# Minibinder mutants against Dokdonia arginyl-tRNA synthetase

Target, arginyl-tRNA synthetase from Dokdonia (possibly a single domain): MLLNVSYNNPDVKRKIDAEVGEAFGLRERIKQGGIGIGHLVITESSVQIQNFLALDKYRNKCNIELRPRGIIVGFRALLDSYALIIPYWKLNLYKGRAEEYSIYRDSYFIKIEAKAKDKKVHNFIKRILQEKAAQAPTNIDDL

Starting binder: SLENEEEMESAEKEARELIEEFRKEVKEGKRKEAIEKLRRQAEEAKEEAYNPNTAPIFMKIYNMFMKAIKEAQ

The predicted pose of the binder on its target:
């Protein structure tokens, strides 16, 4: 789900919280050693996202935030902020090429640069994949 | 990520509670341990400035923690 998050719209907040859970509080962010990563270089994106980024061709950065049940991939285009909301059960995240991660929700995607030396990026992706795996159904009783 | 005024106010309230806990620990004679803990918490708040839309509140929290540390030294 791709949303404009530039304004404190209560309906948008409710949709986000329903999909991925409420934002972590300060104590939890500290306990986890941070729940986000920024300044990620976008190498490729789906056409819907690319159309926004093309409006501001010098802005090719995103951030990722952890939520209880998924992730939020945030980027800016002109004066607006956008978010791709991805619950873990819809998340497809993999290393498709050397030094690149691919992040999918259905037909929406963002690919980010991850050079071999970028340990912060690799460690953060591992945290996402670990939490996705921890929340995955293990048998039919989870249905 | 989306943050509203209520979430920002809640984060600042939690920061003040952490400072109160810090000051209590200093009064209990645990000054060195309390300073080390609050300094780590300050660095974590600074790292939470990954999103430009919320960075100002986390930098404010960082500064609140560093001020409390300075006052206790």
């Amino acid at each position: 789900m791709l949303l404009n998050v530039s304004y404190n719209n209560p309906d948008v907040k409710r949709k986000i919280d329903a999909e991925v859970g409420e934002a972590f509080g300060l104590r939890e962010r500290i306990k986890q050693g941070g729940i986000g990563i920024g300044h990620l270089v976008i190498t490729e994106s789906s056409v819907q996202i690319q159309n926004f980024l093309a409006l501001d061709k010098y802005r090719n950065k995103c951030n990722i935030e952890l939520r209880p049940r998924g992730i939020i991939v945030g980027f800016r285009a002109l004066l607006d902020s956008y978010a791709l909301i991805i619950p873990y059960w819809k998340l497809n995240l993999y290393k498709g090429r050397a030094e690149e991660y691919s992040i999918y929700r259905d037909s929406y995607f963002i690919k980010i640069e991850a050079k071999a030396k970028d340990k912060k990026v690799h460690n953060f992706i591992k945290r996402i994949l670990q939490e996705k795996a921890a929340q995955a159904p293990t048998n039919i009783d989870d249905l | 990520s989306l943050e509203n005024e209520e979430e920002m106010e809640s984060a600042e309230k939690e920061a003040r509670e952490l400072i109160e806990e810090f000051r209590k620990e200093v009064k209990e004679g645990k000054r060195k341990e309390a300073i080390e803990k609050l300094r780590r918490q300050a660095e974590e708040a600074k790292e939470e400035a990954y999103n430009p839309n919320t960075a100002p509140i986390f930098m404010k929290i960082y500064n609140m923690f560093m001020k409390a540390i300075k006052e206790a030294q």

All structures here were predicted, and the binding outcomes were computed from them rather than measured.

1. With binder tyrosine 50 changed to glutamine and asparagine 53 to glutamate, the mutant was predicted to perform far worse than the current lead, the starting design. It could not be placed reliably. Tyr50 had hydrogen-bonded to target Arg29 and Glu65 and lain against Ile35, Gly36 and Ile37, while Asn53 had bonded to target Ser81. Losing the ring's broad surface may have been costly, though the added charge could also have contributed.

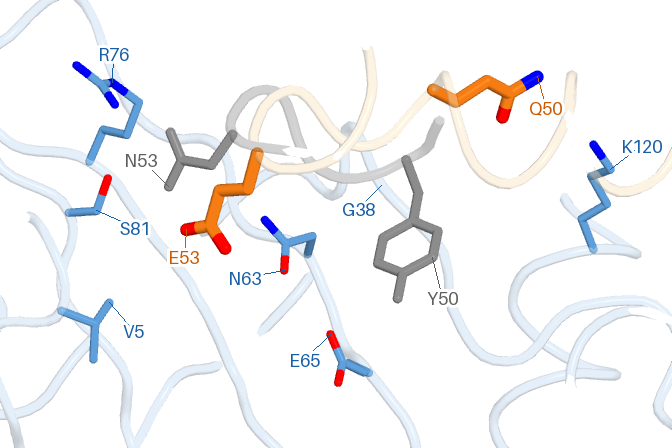
Tyrosine 50 to glutamine and asparagine 53 to glutamate, overlaid on the earlier pose, with old side chains gray, new ones orange and target residues, including Glu65 and Ser81, blue. In every panel, a dashed line is a polar contact in that particular model; the text goes by what most predictions agree on, which may be fewer bonds.

2. Changing asparagine 4 to lysine and glutamate 17 to methionine gave a binder expected to underperform the current lead by a wide margin. No dependable binding position emerged. Asn4 had only grazed target Asn8, but Glu17 had formed a salt bridge with target Arg27. Methionine cannot pair with that charge, which suggests it was the more damaging mutation.

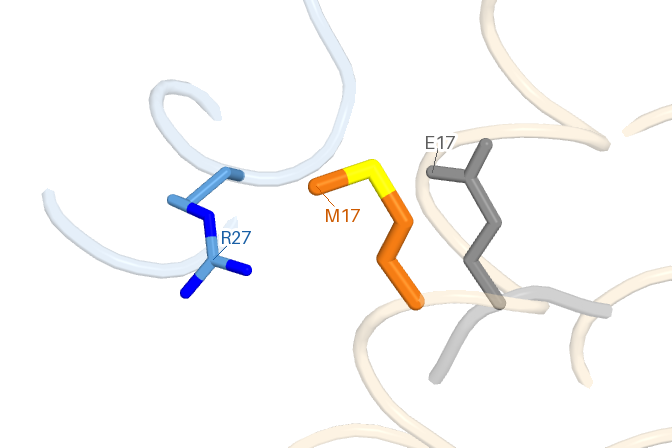
Glutamate 17 to methionine, with target Arg27.

3. With serine 1 changed to histidine and glutamate 17 to alanine, predicted affinity was lowered relative to the current lead. His1 brushed target Ser6 and Tyr7, where serine had made no lasting contact. Ala17 hardly reached target Arg27, so the missing salt bridge was again a plausible cause, although it was not tested alone.

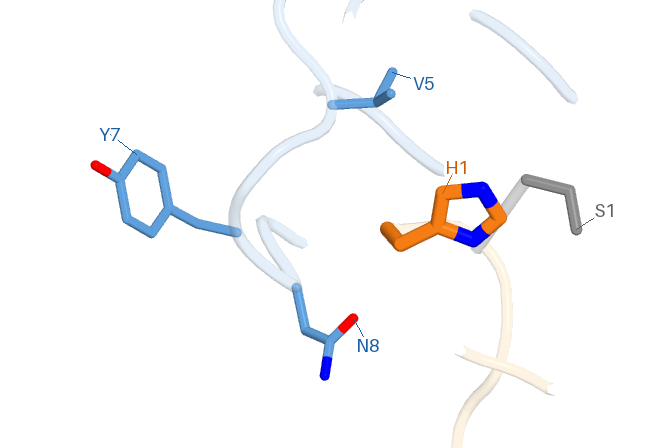
Serine 1 to histidine near target Val5, Tyr7 and Asn8, with the old binder overlaid on the new pose.

4. The mutant combining glutamate 14 to glutamine with glutamate 21 to lysine performed far worse than the current lead in the predictions, and its placement was uncertain. Glu14 had hydrogen-bonded to the backbone of target Leu26, and Glu21 had paired with target Arg27. A lysine there would probably turn attraction to the arginine into repulsion.

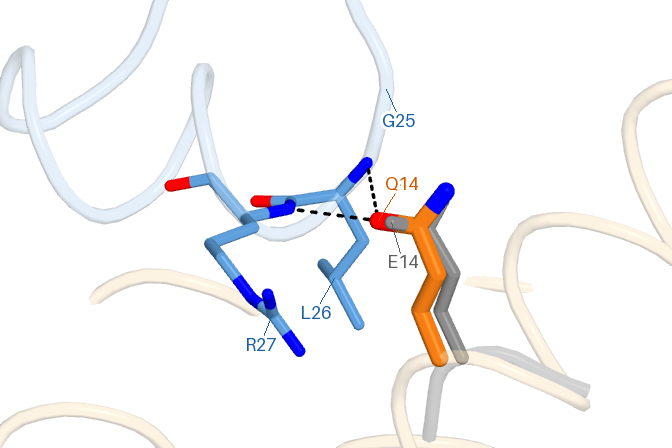
Glutamate 14 to glutamine, with target Gly25, Leu26 and Arg27.

5. Changing leucine 2 to aspartate and glutamate 3 to arginine gave a binder predicted to perform much like the current lead, which was retained. Both loop positions lost a faint contact with target Asn8, and binder Tyr50 gained packing against target Asn63. The two loop side chains apparently contributed little in this design.

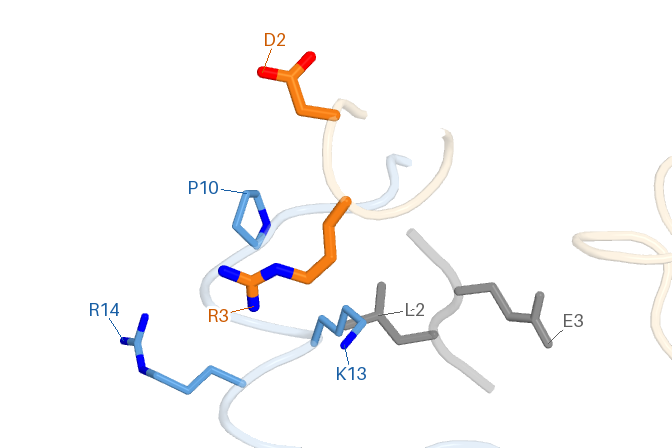
Leucine 2 to aspartate and glutamate 3 to arginine, with target Pro10, Lys13 and Arg14 and the old binder overlaid on the new pose.

6. With glutamate 44 changed to isoleucine and asparagine 53 to glutamine, predicted affinity was greatly raised, and this mutant became the current lead. In the second helix, Ile44 kept the packing against target Ile30 and Gly33 but gave up a hydrogen bond to the Gly34 backbone. A nonpolar side chain may suit that patch better than a carboxylate, which is costly to remove from water. The longer Gln53 bonded to the backbone of target Val5 in place of Ser81. Binder Tyr50 also gained target Asn63, while binder Phe58 lost target Leu26. Neither mutation could be credited alone.

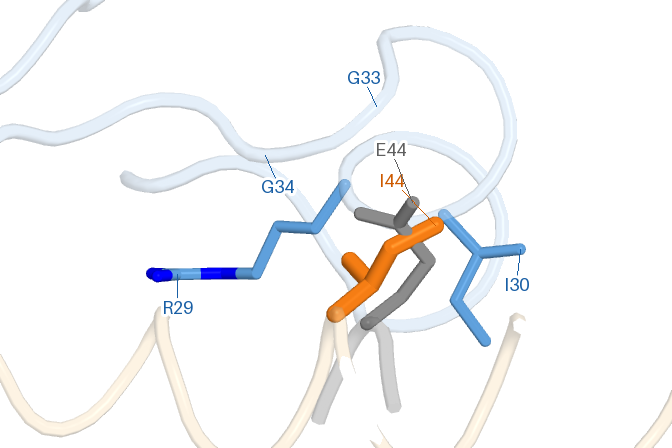
Glutamate 44 to isoleucine, with target Arg29, Ile30, Gly33 and Gly34.

7. The mutant carrying glutamine 41 to isoleucine and glutamate 48 to phenylalanine was computed to perform far worse than the current lead, with no reliable bound arrangement. Gln41 had rested on target Ile30. Glu48 had made a salt bridge with target Arg29 and a hydrogen bond to the Ile35 backbone. Phenylalanine can make neither, which may account for much of the drop.

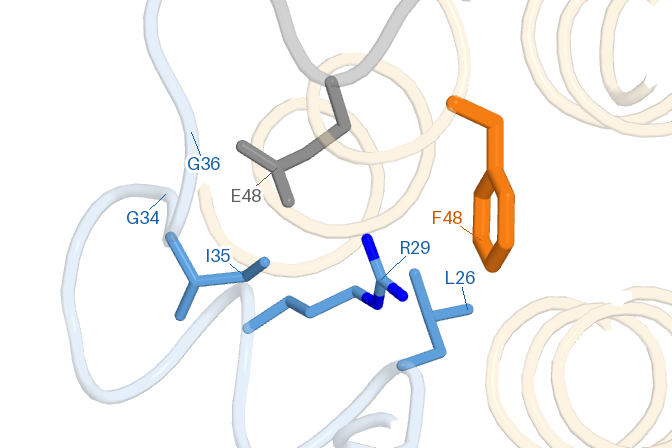
Glutamate 48 to phenylalanine, overlaid on the earlier pose, with target Arg29, Gly34, Ile35 and Gly36.

8. Changing glutamate 14 to leucine and glutamine 41 to isoleucine gave a binder predicted to fall far short of the current lead. Ile41 still met target Ile30. Leu14 lay against target Leu26 and Arg27 but lost the backbone hydrogen bond, and binder Leu18 and Glu21 both lost their hold on Arg27. New contacts, from binder Ala11 to target Leu26 and binder Glu48 to target Gly36, apparently did not compensate.

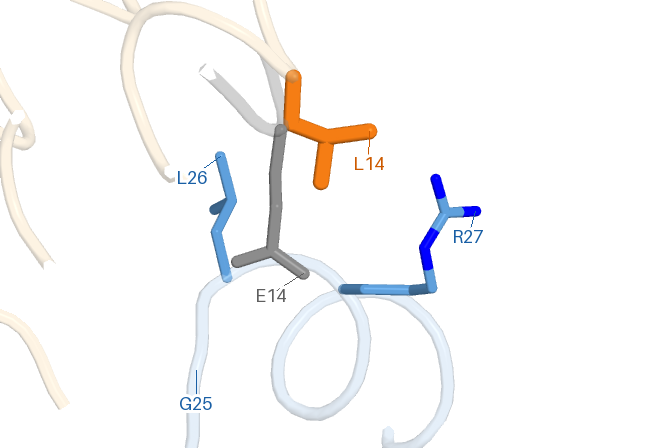
Glutamate 14 to leucine, with target Gly25, Leu26 and Arg27.

9. When glutamate 14 to leucine was paired with phenylalanine 65 to histidine, modelled affinity fell far below that of the current lead. In the third helix, His65 lost phenylalanine's light contact with target Leu26 and Ile30. Leu14 again packed without hydrogen bonding, and this time binder Glu17 and Leu18 lost their contacts with target Arg27. The repetition suggests that Leu14 unsettled the first helix's fit.

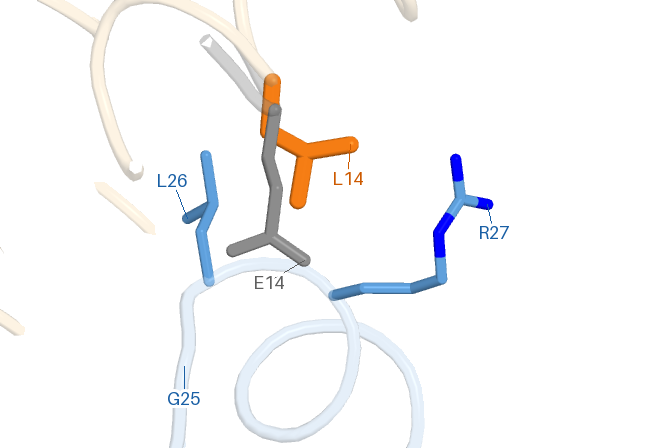
Glutamate 14 to leucine beside target Gly25, Leu26 and Arg27.

10. The mutant with glutamate 14 to glutamine and glutamine 53 to isoleucine was predicted to perform about on par with the current lead and was not carried forward. Gln14 hydrogen-bonded to the backbone of target Leu26 and Arg27, suggesting that this position needed bonding ability more than charge. That also points to Lys21 as the problem in mutant 4. Ile53 traded a hydrogen bond for packing against target Val5 and Ser81.

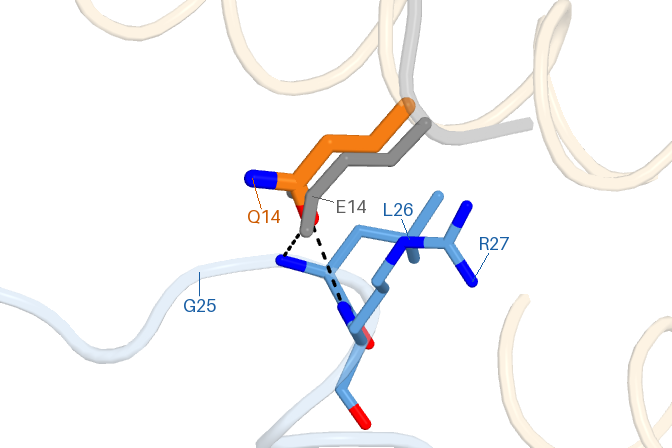
Glutamate 14 to glutamine beside target Gly25, Leu26 and Arg27.

11. Changing glutamine 53 to leucine and isoleucine 61 to tryptophan gave a binder expected to underperform the current lead severely. Leu53 lost the bond to target Val5 and only skimmed the surface. Trp61, in the third helix, kept target Leu26 and also reached Arg29. Its bulk may have disturbed the neighbouring contacts, since binder Glu48 stopped packing against Arg29, and binder Tyr50 lost both its bond to Arg29 and its contact with target Ile35.

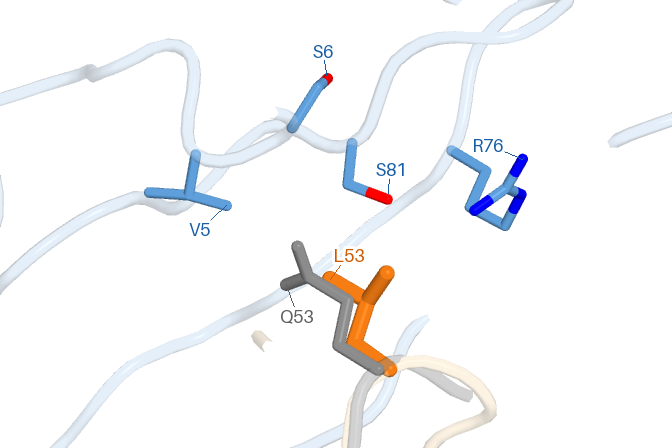
Glutamine 53 to leucine, with target Val5, Ser6, Arg76 and Ser81.

12. With glutamine 41 changed to phenylalanine and isoleucine 44 to serine, predicted affinity was sharply lowered relative to the current lead. Phe41 stayed against target Ile30, but the small, polar Ser44 left it and scarcely met Gly33. Binder Glu48 also lost target Gly34, and binder Tyr50 its bond to target Arg29. This fits a need for nonpolar bulk at position 44, though Phe41 may have shared the blame.

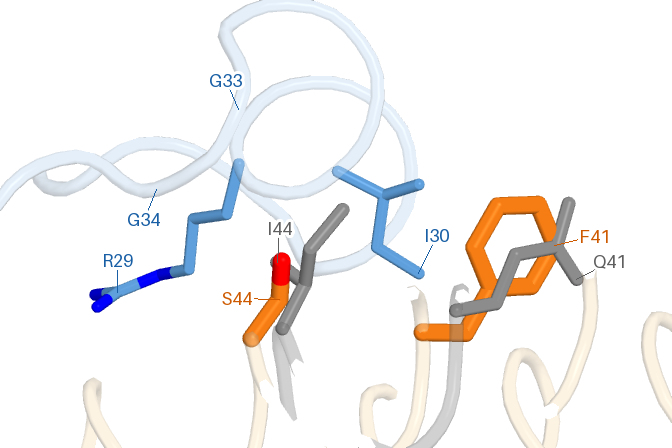
Glutamine 41 to phenylalanine and isoleucine 44 to serine, with target Arg29, Ile30, Gly33 and Gly34.

13. The mutant with glutamate 3 to leucine and alanine 11 to leucine was predicted to perform better than the current lead and replaced it. Ala11 had hardly reached target Leu26, whereas Leu11 settled against Gly25 and Leu26, plausibly filling a gap beside the first helix. Position 3 remained marginal, but the backbone of binder Ser1 now bonded to that of target Val5 and Tyr7, and the backbone of binder Leu2 to target Arg67. Either mutation may have contributed.

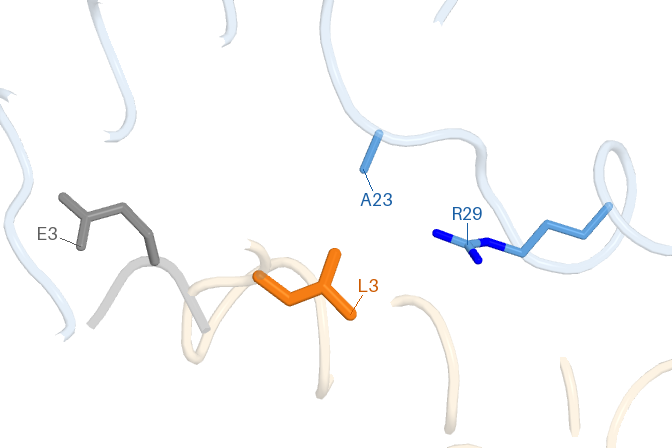
Glutamate 3 to leucine near target Ala23 and Arg29, with the old binder overlaid on the new pose.

14. Changing glutamate 48 to methionine and phenylalanine 65 to tryptophan gave a binder computed to trail the current lead by a large margin. Its position on the target was unresolved. Phe65 had only brushed target Leu26, while Glu48 had paired with target Arg29 and bonded to the backbone of Ile35 and Gly36. As in mutant 7, losing this carboxylate was the likelier cause.

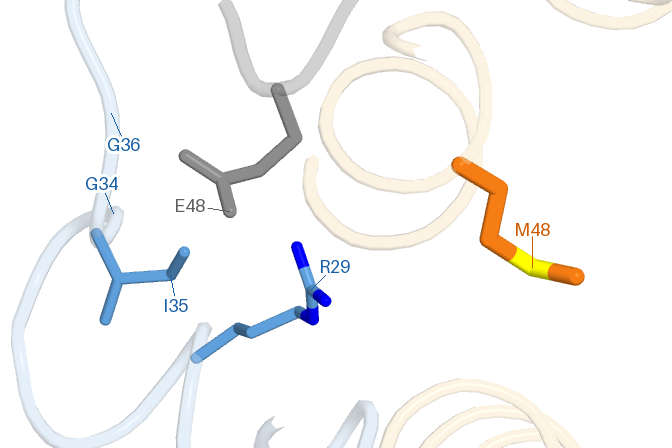
Glutamate 48 to methionine, overlaid on the earlier pose, with target Arg29, Gly34, Ile35 and Gly36.

15. With leucine 3 changed to phenylalanine and glutamate 7 to tyrosine, predicted affinity was about unchanged, and the current lead stayed. Phe3 lay against target Ala23 and Glu65. Tyr7 gave up a salt bridge with target Lys13 but removed a like charge near Asp17, contacted Ala23 and Phe24, and hydrogen-bonded to Arg29 and the Phe24 backbone. Binder Glu48, Tyr50 and Asn51 each lost some packing, so gains and losses may have cancelled.

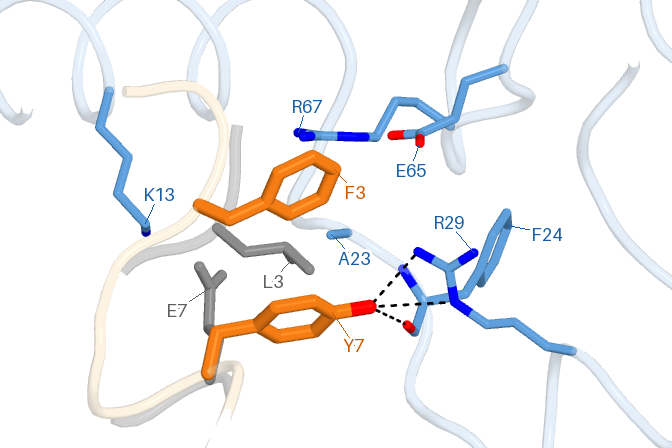
Leucine 3 to phenylalanine and glutamate 7 to tyrosine, with target Lys13, Ala23, Phe24, Arg29 and Glu65.

16. The mutant with glutamate 5 to isoleucine and asparagine 51 to aspartate was modelled as roughly level with the current lead and was not kept. Position 5 made no lasting contact in either form. Asp51 lost the packing against target Asn63 and sat near the like charge of Glu65, while binder Ser1 lost its bond to target Tyr7. The contacts do not explain why this was tolerated.

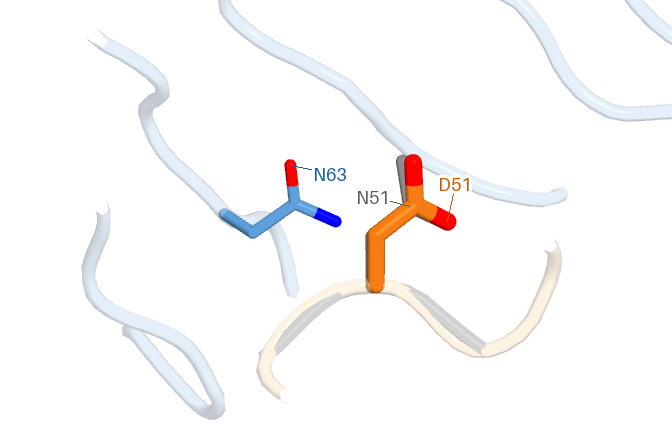
Asparagine 51 to aspartate, with target Asn63.

17. Changing leucine 11 to tryptophan and glutamate 14 to phenylalanine gave a binder predicted to underperform the current lead. Trp11 kept target Gly25 and Leu26 and added Arg29. Phe14 rested on target Leu26 and Arg27 without the hydrogen bonds to their backbone. Binder Ser1 and Leu2 also lost their backbone bonds, and binder Glu7 came near the like charge of target Glu22. Aromatic packing apparently could not replace the polar contacts.

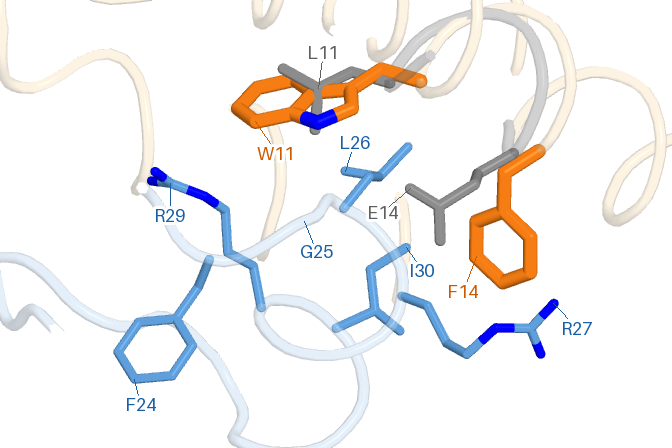
Leucine 11 to tryptophan and glutamate 14 to phenylalanine, with target Gly25, Leu26, Arg27 and Arg29.

The best design overall was mutant 13, predicted to bind far better than the start and modelled with a confident interface. It carried glutamate 3 to leucine, alanine 11 to leucine, glutamate 44 to isoleucine and asparagine 53 to glutamine.

Final binder: SLLNEEEMESLEKEARELIEEFRKEVKEGKRKEAIEKLRRQAEIAKEEAYNPQTAPIFMKIYNMFMKAIKEAQ

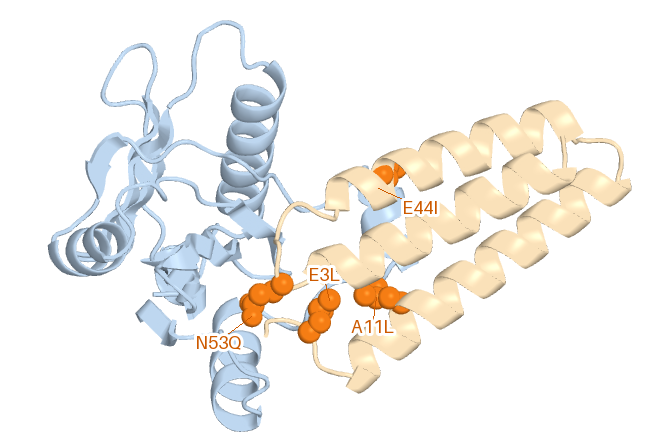
The final complex, with the target pale blue, the binder pale orange and side chains that differ from the start as orange spheres.

Because mutations came in pairs, the preferences at single positions are inferences. The predictions favored acidic binder residues facing the target's arginines: Glu17 and Glu21 at Arg27, and Glu48 at Arg29 and the backbone of Ile35 and Gly36. They also favored glutamate or glutamine at position 14, bonding to the backbone of target Leu26 and Arg27, and tyrosine at position 50, spanning the target's Ile35 to Ile37 loop and Glu65.

Around these polar contacts, the predictions favored medium-sized nonpolar side chains, with binder Leu11 and Ile61 against target Leu26 and binder Ile44 against target Ile30. Position 53 accommodated glutamine or isoleucine, and the side chains at positions 2, 3, 5, 7 and 51 tolerated the changes tried. The changes to avoid, by these predictions, were removing or reversing the arginine-facing charges, making position 14 nonpolar, and losing the ring at position 50. Serine at 44, tryptophan at 61 and replacements of binder Gln41 or Phe65 appeared only in mutants predicted to be far weaker, although their own share of the loss was not established.